# Shaping a helical minibinder against a YbjN domain

A tyrosine stands on one helix of the YbjN domain-containing protein from Actinomycetes, with acidic side chains beside it and a hydrophobic loop and a pair of arginines nearby. This surface was the target for an 83-residue minibinder.

Target sequence: MTEPQRARGAGGSGFGGPTDDEIAATLAAQPAERWARLFSLAGALSPAGLQVPWGGGQKLAAGSVQVPHPLHGDAIDEVVALLYELKVIVVFDWQQWHRTTPLFPDGRGLAGAPVADAARLATTFVRGERFSDGAIHRAIETGALRAILDRLRRWFDDERPAA

Starting binder: MSKKEKALKELEKQLEILRKELKKNTKEFKESLKEIEKMLKEGKISKKEHKKLVKNAYKAFKRFLYEFEYDLEYAIQQYKANQ

Predicted structure:
């Protein structure tokens, strides 16, 4: 099939996955308390706090590298877990998307983009970590993680439908 | 083989890969917890270090489970798109 119709790719993206409106609706359906937890934790991640060392647990197994994957420190690990729990991490062709979006790699322009692009950019870094160690660390260093969290907070405060 | 039969066979292949990854990661997680307990009993780590290592092992396994769920959803999405 040379050009199959992409599942739910109607948002004009051409990268599969949910549309902008579908992503925003899914985010809005998540409990406000869980969003508040994310933003409380993000507020504690000052520029200095974003420089926390990588986790030391990768060498815990005696003589083996570990079951635990390298971690980014407790606060960053919890942020990533919340991004999954809040459905910010979405299934779509993030590998193709990140090659064509001006939002990658530093999140410049994200403040004026749909909240769905914060989700797509977050997905790119979180899923990219599986294929290139240090993707989340680079998101921290470039300011992309801060840009993602700021865009989600603005959406939550100013754009999220009541309910 | 029809398109539908090919798509189903590919889904079954991906589900088998995921099943093996789950089994492997569950086994590795359990072995890591056993090794952490052994290190505590042998006096190689403190109670504080033990608690931190257990917490980190749990966090890593929880991260694997989120990634497993993502890969499962991706496989299902590909099946739907290709049938």
């Amino acid at each position: 099939m040379t050009e199959p119709q992409r599942a739910r790719g109607a948002g004009g993206s051409g990268f599969g996955g949910p549309t902008d409106d579908e992503i925003a609706a899914t985010l809005a359906a998540q409990p406000a308390e869980r969003w508040a937890r994310l933003f409380s934790l993000a507020g504690a991640l000052s520029p200095a706090g974003l420089q926390v060392p990588w986790g030391g647990g990768q060498k815990l197994a005696a003589g083996s590298v570990q079951v635990p994957h390298p971690l980014h420190g407790d606060a960053i690990d919890e942020v990533v877990a919340l991004l999954y729990e809040l459905k910010v991490i979405v299934v779509f062709d993030w590998q193709q998307w990140h090659r064509t979006t001006p939002l990658f790699p530093d999140g410049r322009g994200l403040a004026g983009a749909p909240v769905a692009d914060a989700a797509r950019l977050a997905t790119t870094f979180v899923r990219g970590e599986r294929f290139s160690d240090g993707a989340i660390h680079r998101a921290i260093e470039t300011g992309a993680l801060r840009a993602i969290l700021d865009r989600l907070r603005r959406w939550f405060d100013d754009e999220r439908p009541a309910a | 083989m029809s398109k539908k039969e090919k798509a189903l066979k590919e889904l079954e292949k991906q589900l088998e890969i995921l099943r093996k990854e789950l089994k492997k990661n569950t086994k590795e997680f359990k072995e890591s917890l056993k090794e952490i307990e052994k290190m505590l009993k042998e006096g190689k780590i403190s109670k504080k270090e033990h608690k931190k290592l257990v917490k980190n092992a749990y966090k890593a396994f929880k991260r694997f489970l989120y990634e497993f769920e993502y890969d499962l959803e991706y496989a299902i999405q590909q099946y739907k798109a290709n049938q």

All structures here came from modelling, and every effect on binding was predicted from the modelled interfaces, not measured.

The starting binder, which served as the first lead, met the target through helix 2. Its Y66 lay against target A81, Y84 and E85, hydrogen bonding to E85. Its Y70 rested on target I89, V90, V91 and R127 and hydrogen bonded to the V90 backbone, while its E73 and Y74 also touched V91. Salt bridges joined binder K55 and K59 to target D74, K62 to E85, R63 to D77, E67 to R130, and D71 to both R127 and R130.

## K55→R and Y66→W

The first design combined K55→R with Y66→W, and computed binding stayed about level. R55 lost the lysine's salt bridge to target D74. W66 covered the same target residues as tyrosine but, lacking the hydroxyl, dropped the hydrogen bond to E85. The binder shifted, breaking the K59 and R63 salt bridges while bringing R63 and E67 against target Y84 and Y70 against T123. The added packing may have offset the polar losses.

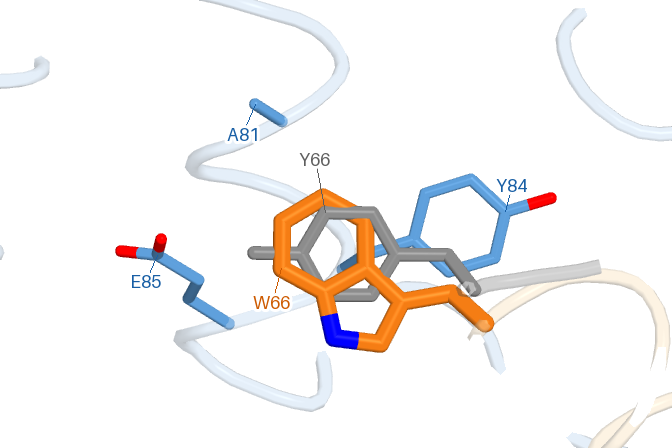
Y66→W beside target A81, Y84 and E85, with the old side chain gray, the new one orange and target residues blue. These views use one predicted model apiece and draw its polar contacts as dashes; some don't hold up in repeat predictions, and the text doesn't count them.

## E35→L and I36→L

Two helix 1 replacements, E35→L and I36→L, were predicted to be tolerated. Neither original residue had a lasting contact with the target, and afterwards only L35 grazed it, at V67. A change of pose traded the binder's R63 salt bridge for contact between its Y70 and target T123. The lead stayed the same.

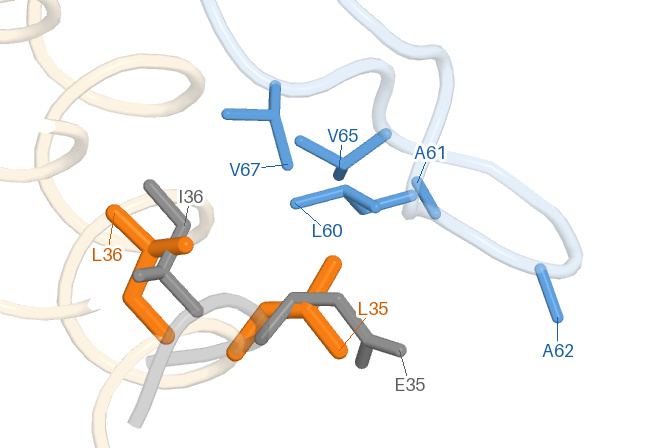
E35→L and I36→L near target L60, A61, A62, V65 and V67.

## A60→Q and Y66→W

Pairing A60→Q with Y66→W left predicted affinity essentially unchanged. Binder position 60 stayed clear of the target, and W66 again kept the packing without the hydrogen bond. As the binder moved, its K59 and R63 bridges broke, Y70 reached target T123, and Q77 hydrogen bonded to the backbone of target G17. Tryptophan seemed to fit position 66 without offering an advantage.

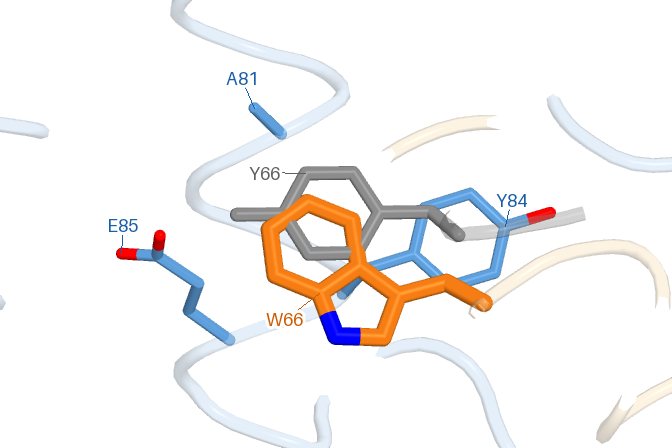
Y66→W against target A81, Y84 and E85.

## K62→R and Y74→W

With K62→R and Y74→W, computed binding went up. Binder Y74 had touched only target V91, whereas the larger indole of W74 spread across V91, F92 and D93. Binder Y70 also gained contact with target T123 and a hydrogen bond to the F92 backbone. R62, by contrast, gave up the salt bridge to target E85 and merely brushed it and A81. Fuller coverage of the loop is the likelier explanation, although neither replacement was tested alone. This design became the current lead, and both were carried forward.

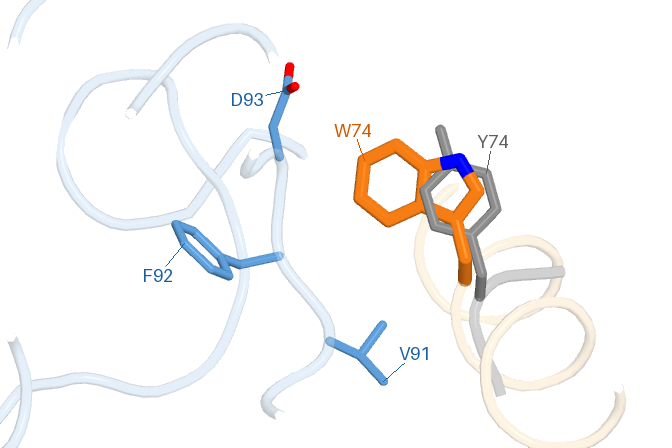
Y74→W along target V91, F92 and D93.

## E35→Y and D71→S

The combination of E35→Y and D71→S was predicted to be severely damaging. In the current lead, binder E35 skimmed target L60 and S64, and Y35 now settled against A61 and A62. Short, neutral S71 hardly reached target R127, where aspartate had bridged both R127 and R130. The pose changed, and Y70 lost its bond to the target F92 backbone, although K59 found target D77. Losing the charge at 71 probably outweighed these gains.

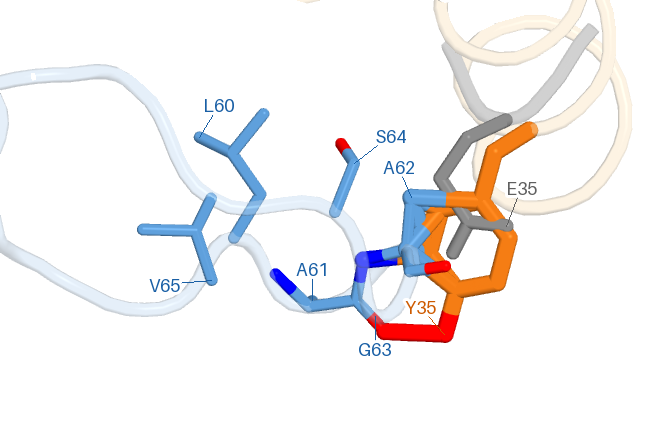
E35→Y beside the target stretch from L60 to V65.

## K59→E and E73→D

Predicted affinity decreased with K59→E and E73→D. Binder E59 lost the salt bridge to target D74 and put a negative charge near an acidic patch, where repulsion would be expected. D73, a methylene shorter than glutamate, scarcely reached target V91, and binder Q77 lost its own contact with that valine. Either replacement could have contributed.

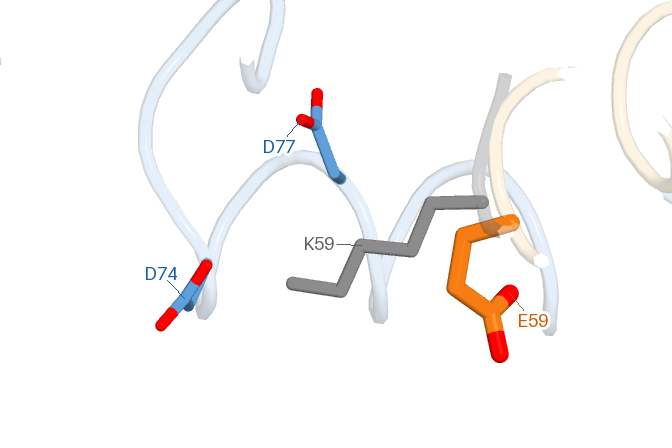
K59→E near target D74 and D77.

## S32→T and M39→L

S32→T with M39→L made little difference to computed binding. The binder's faint contact at position 32 moved from target V65 to V67, and L39 kept methionine's contact with target L60 while adding A62. These conservative helix 1 replacements were not retained.

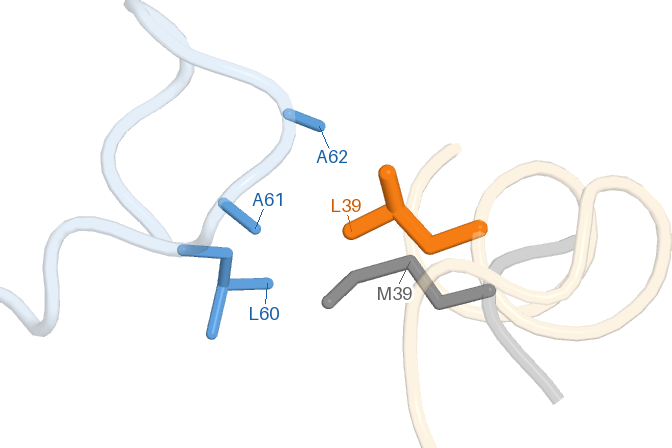
M39→L beside target L60, A61 and A62.

## I36→L and N56→R

The design carrying I36→L and N56→R was predicted to bind about as well as the current lead. L36 lost a marginal contact with target L60. Unlike the asparagine before it, R56 formed a salt bridge with target D74, but binder K59 let go of that aspartate as the pose shifted. One bridge apparently just substituted for another.

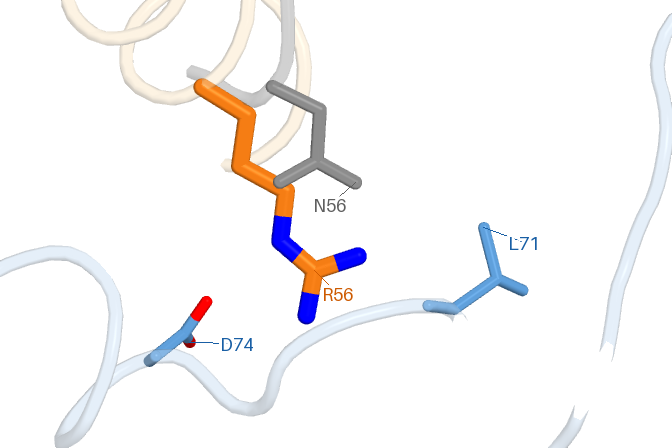
N56→R near target L71 and D74.

## L53→F and D71→N

Together, L53→F and D71→N were predicted to diminish binding. Binder F53 lay against target L60 and V67, where leucine had only grazed L60. N71 preserved aspartate's shape, but offered just a hydrogen bond to target R127 in place of the salt bridges to R127 and R130. This suggests that the arginines needed the charge as well as a polar group of the right size.

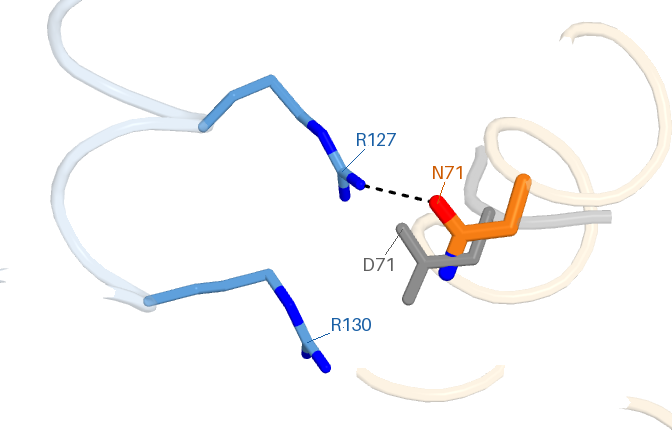
D71→N facing target R127 and R130.

## Y70→D and Q77→M

Computed binding went down sharply with Y70→D and Q77→M. The binder could no longer be placed reliably, so its new contacts were unknown. In the current lead, Q77 touched target V91, while Y70 nestled among I89, V90, V91, T123 and R127 and hydrogen bonded to the loop backbone. A small, charged aspartate could hardly fill that largely hydrophobic space, making Y70→D the more probable cause.

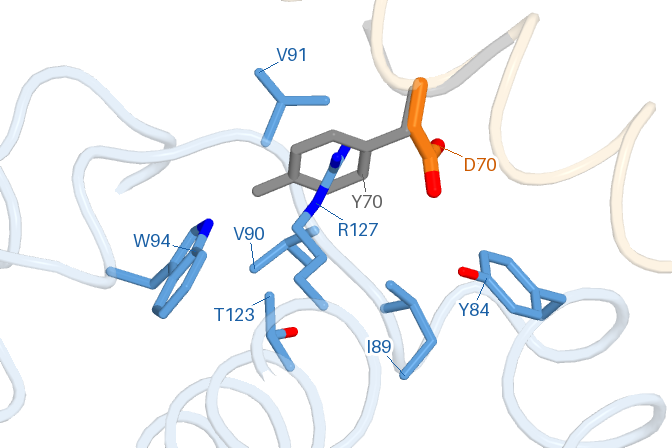
Y70→D at the site lined by target I89, V90, V91, T123 and R127.

## E67→F and A81→V

E67→F and A81→V brought a large decrease in predicted affinity. Binder F67 lay against target Y84, R127 and R130 but could not keep glutamate's salt bridge to R130. Binder position 81 made no lasting contact before or after. The helix shifted, drawing Y66 off target E85 and Q77 off V91. The ring's extra surface seemingly did not repay the lost charge and disturbed packing.

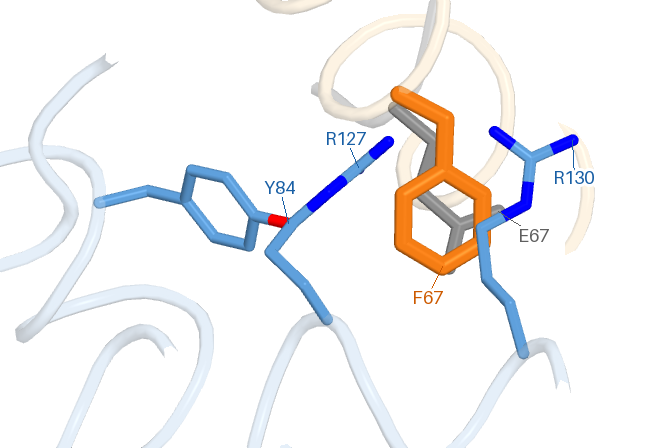
E67→F among target Y84, R127 and R130.

## K59→R and D71→P

The pair K59→R and D71→P was predicted to be highly damaging, and no dependable pose emerged. Arginine preserved the charge with which binder K59 had bridged target D74. Proline, however, removed the carboxylate serving target R127 and R130, and its missing backbone amide hydrogen tends to disrupt helices. Placed right beside binder Y70, it was the likelier culprit.

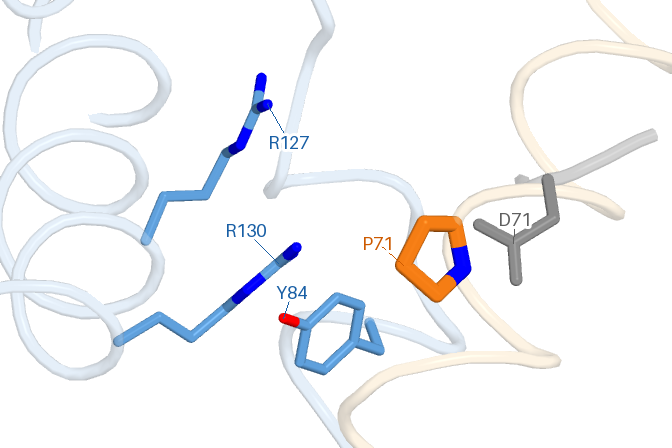
D71→P near target Y84, R127 and R130.

## E67→Q and F68→N

Computed binding fell with E67→Q and F68→N. Binder Q67 still leaned on target R130 but formed no salt bridge, and Q77 lost touch with target V91. Position 68 had no lasting target contact in either form, though removing a phenylalanine might have loosened the binder's own packing. The result was again consistent with a preference for an acid at 67.

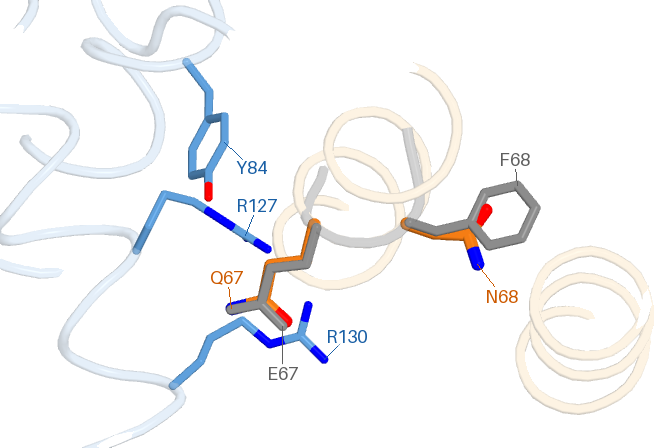
E67→Q and F68→N near target Y84, R127 and R130.

## Y66→M and D71→Q

Predicted affinity decreased steeply for Y66→M with D71→Q. Binder M66 kept tyrosine's packing partners but not its hydrogen bond, and Q71 lost the arginine bridges, only brushing target R127. In the shifted pose, binder Y70 gained target Y84 but lost T123 and the F92 backbone bond, while W74 left D93. Since the Y66→W designs had tolerated losing the same hydrogen bond, suspicion fell mainly on position 71, though losing the ring at 66 may also have mattered.

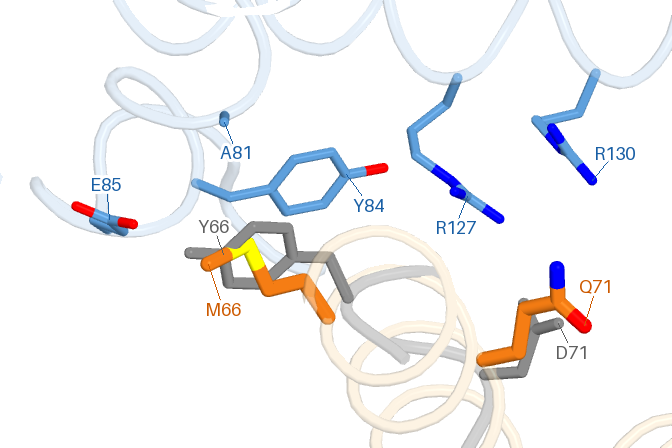
Y66→M and D71→Q facing target A81, Y84, E85, R127 and R130.

## K59→S and Q78→F

K59→S and Q78→F were predicted to boost binding. Binder Q78 had made no lasting contact, but F78 met S13 and F15 in the target's glycine-rich N-terminal loop. In the new pose, binder W74, Q77 and A81 also gathered around F15. Burying this aromatic ring plausibly outweighed the loss of Y70's contacts with target T123 and the F92 backbone, though neither replacement was isolated. S59 gave up the bridge to target D74 but, unlike glutamate, introduced no repelling charge. Both replacements were kept.

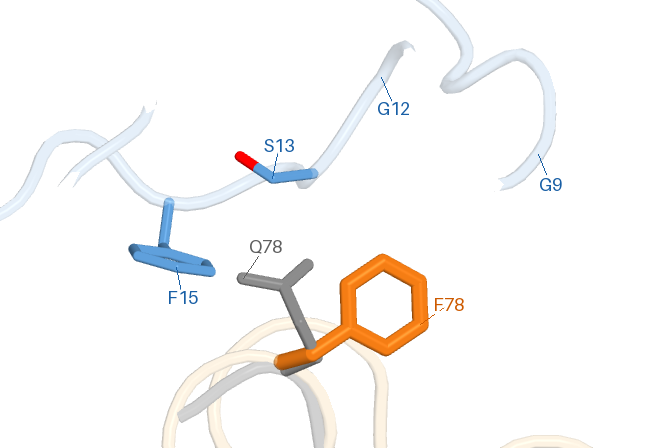
Q78→F near target S13 and F15, with the old binder laid onto the new pose.

## The resulting binder

The best design overall carried K59→S, K62→R, Y74→W and Q78→F. Its predicted affinity exceeded that of the starting binder, and its interface was modelled with confidence.

Final binder: MSKKEKALKELEKQLEILRKELKKNTKEFKESLKEIEKMLKEGKISKKEHKKLVKNAYSAFRRFLYEFEYDLEWAIQFYKANQ

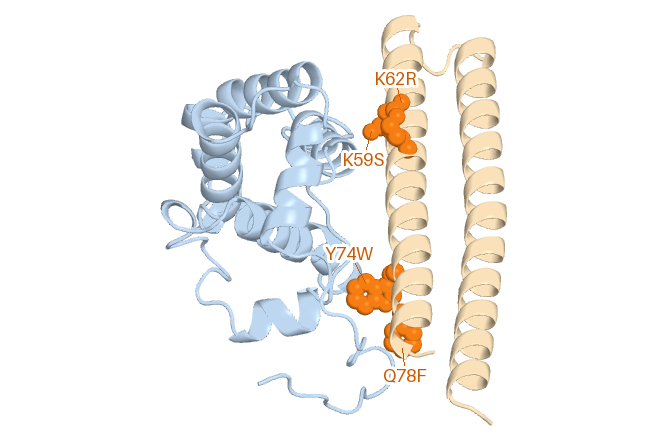
The whole final complex, with the target pale blue, the binder pale orange and side chains that differ from the start as orange spheres.

## What this target wants

The predictions favored a helix with aromatic side chains along one face. Binder position 66 accepted tyrosine or tryptophan against target A81, Y84 and E85. Tyrosine suited 70, packing on target I89, V90 and V91 while hydrogen bonding to the backbone. Tryptophan at 74 and phenylalanine at 78 extended this face to target F92 and F15, with glutamate at 73 reaching V91.

The charge most consistently favored was binder D71, opposite target R127 and R130. Every design that replaced it lost computed binding, although each carried a second replacement. Glutamate was also preferred at 67, even though its salt bridge was not evident in the final model. The bridges from binder positions 55, 59 and 62 appeared dispensable, and the helix 1 replacements brought no predicted gain.

The predictions argued against neutralizing 67 or 71, putting a small charged residue at 70, or placing proline in the binding helix. More tentatively, they disfavored an acid at 59 and a shorter side chain at 73.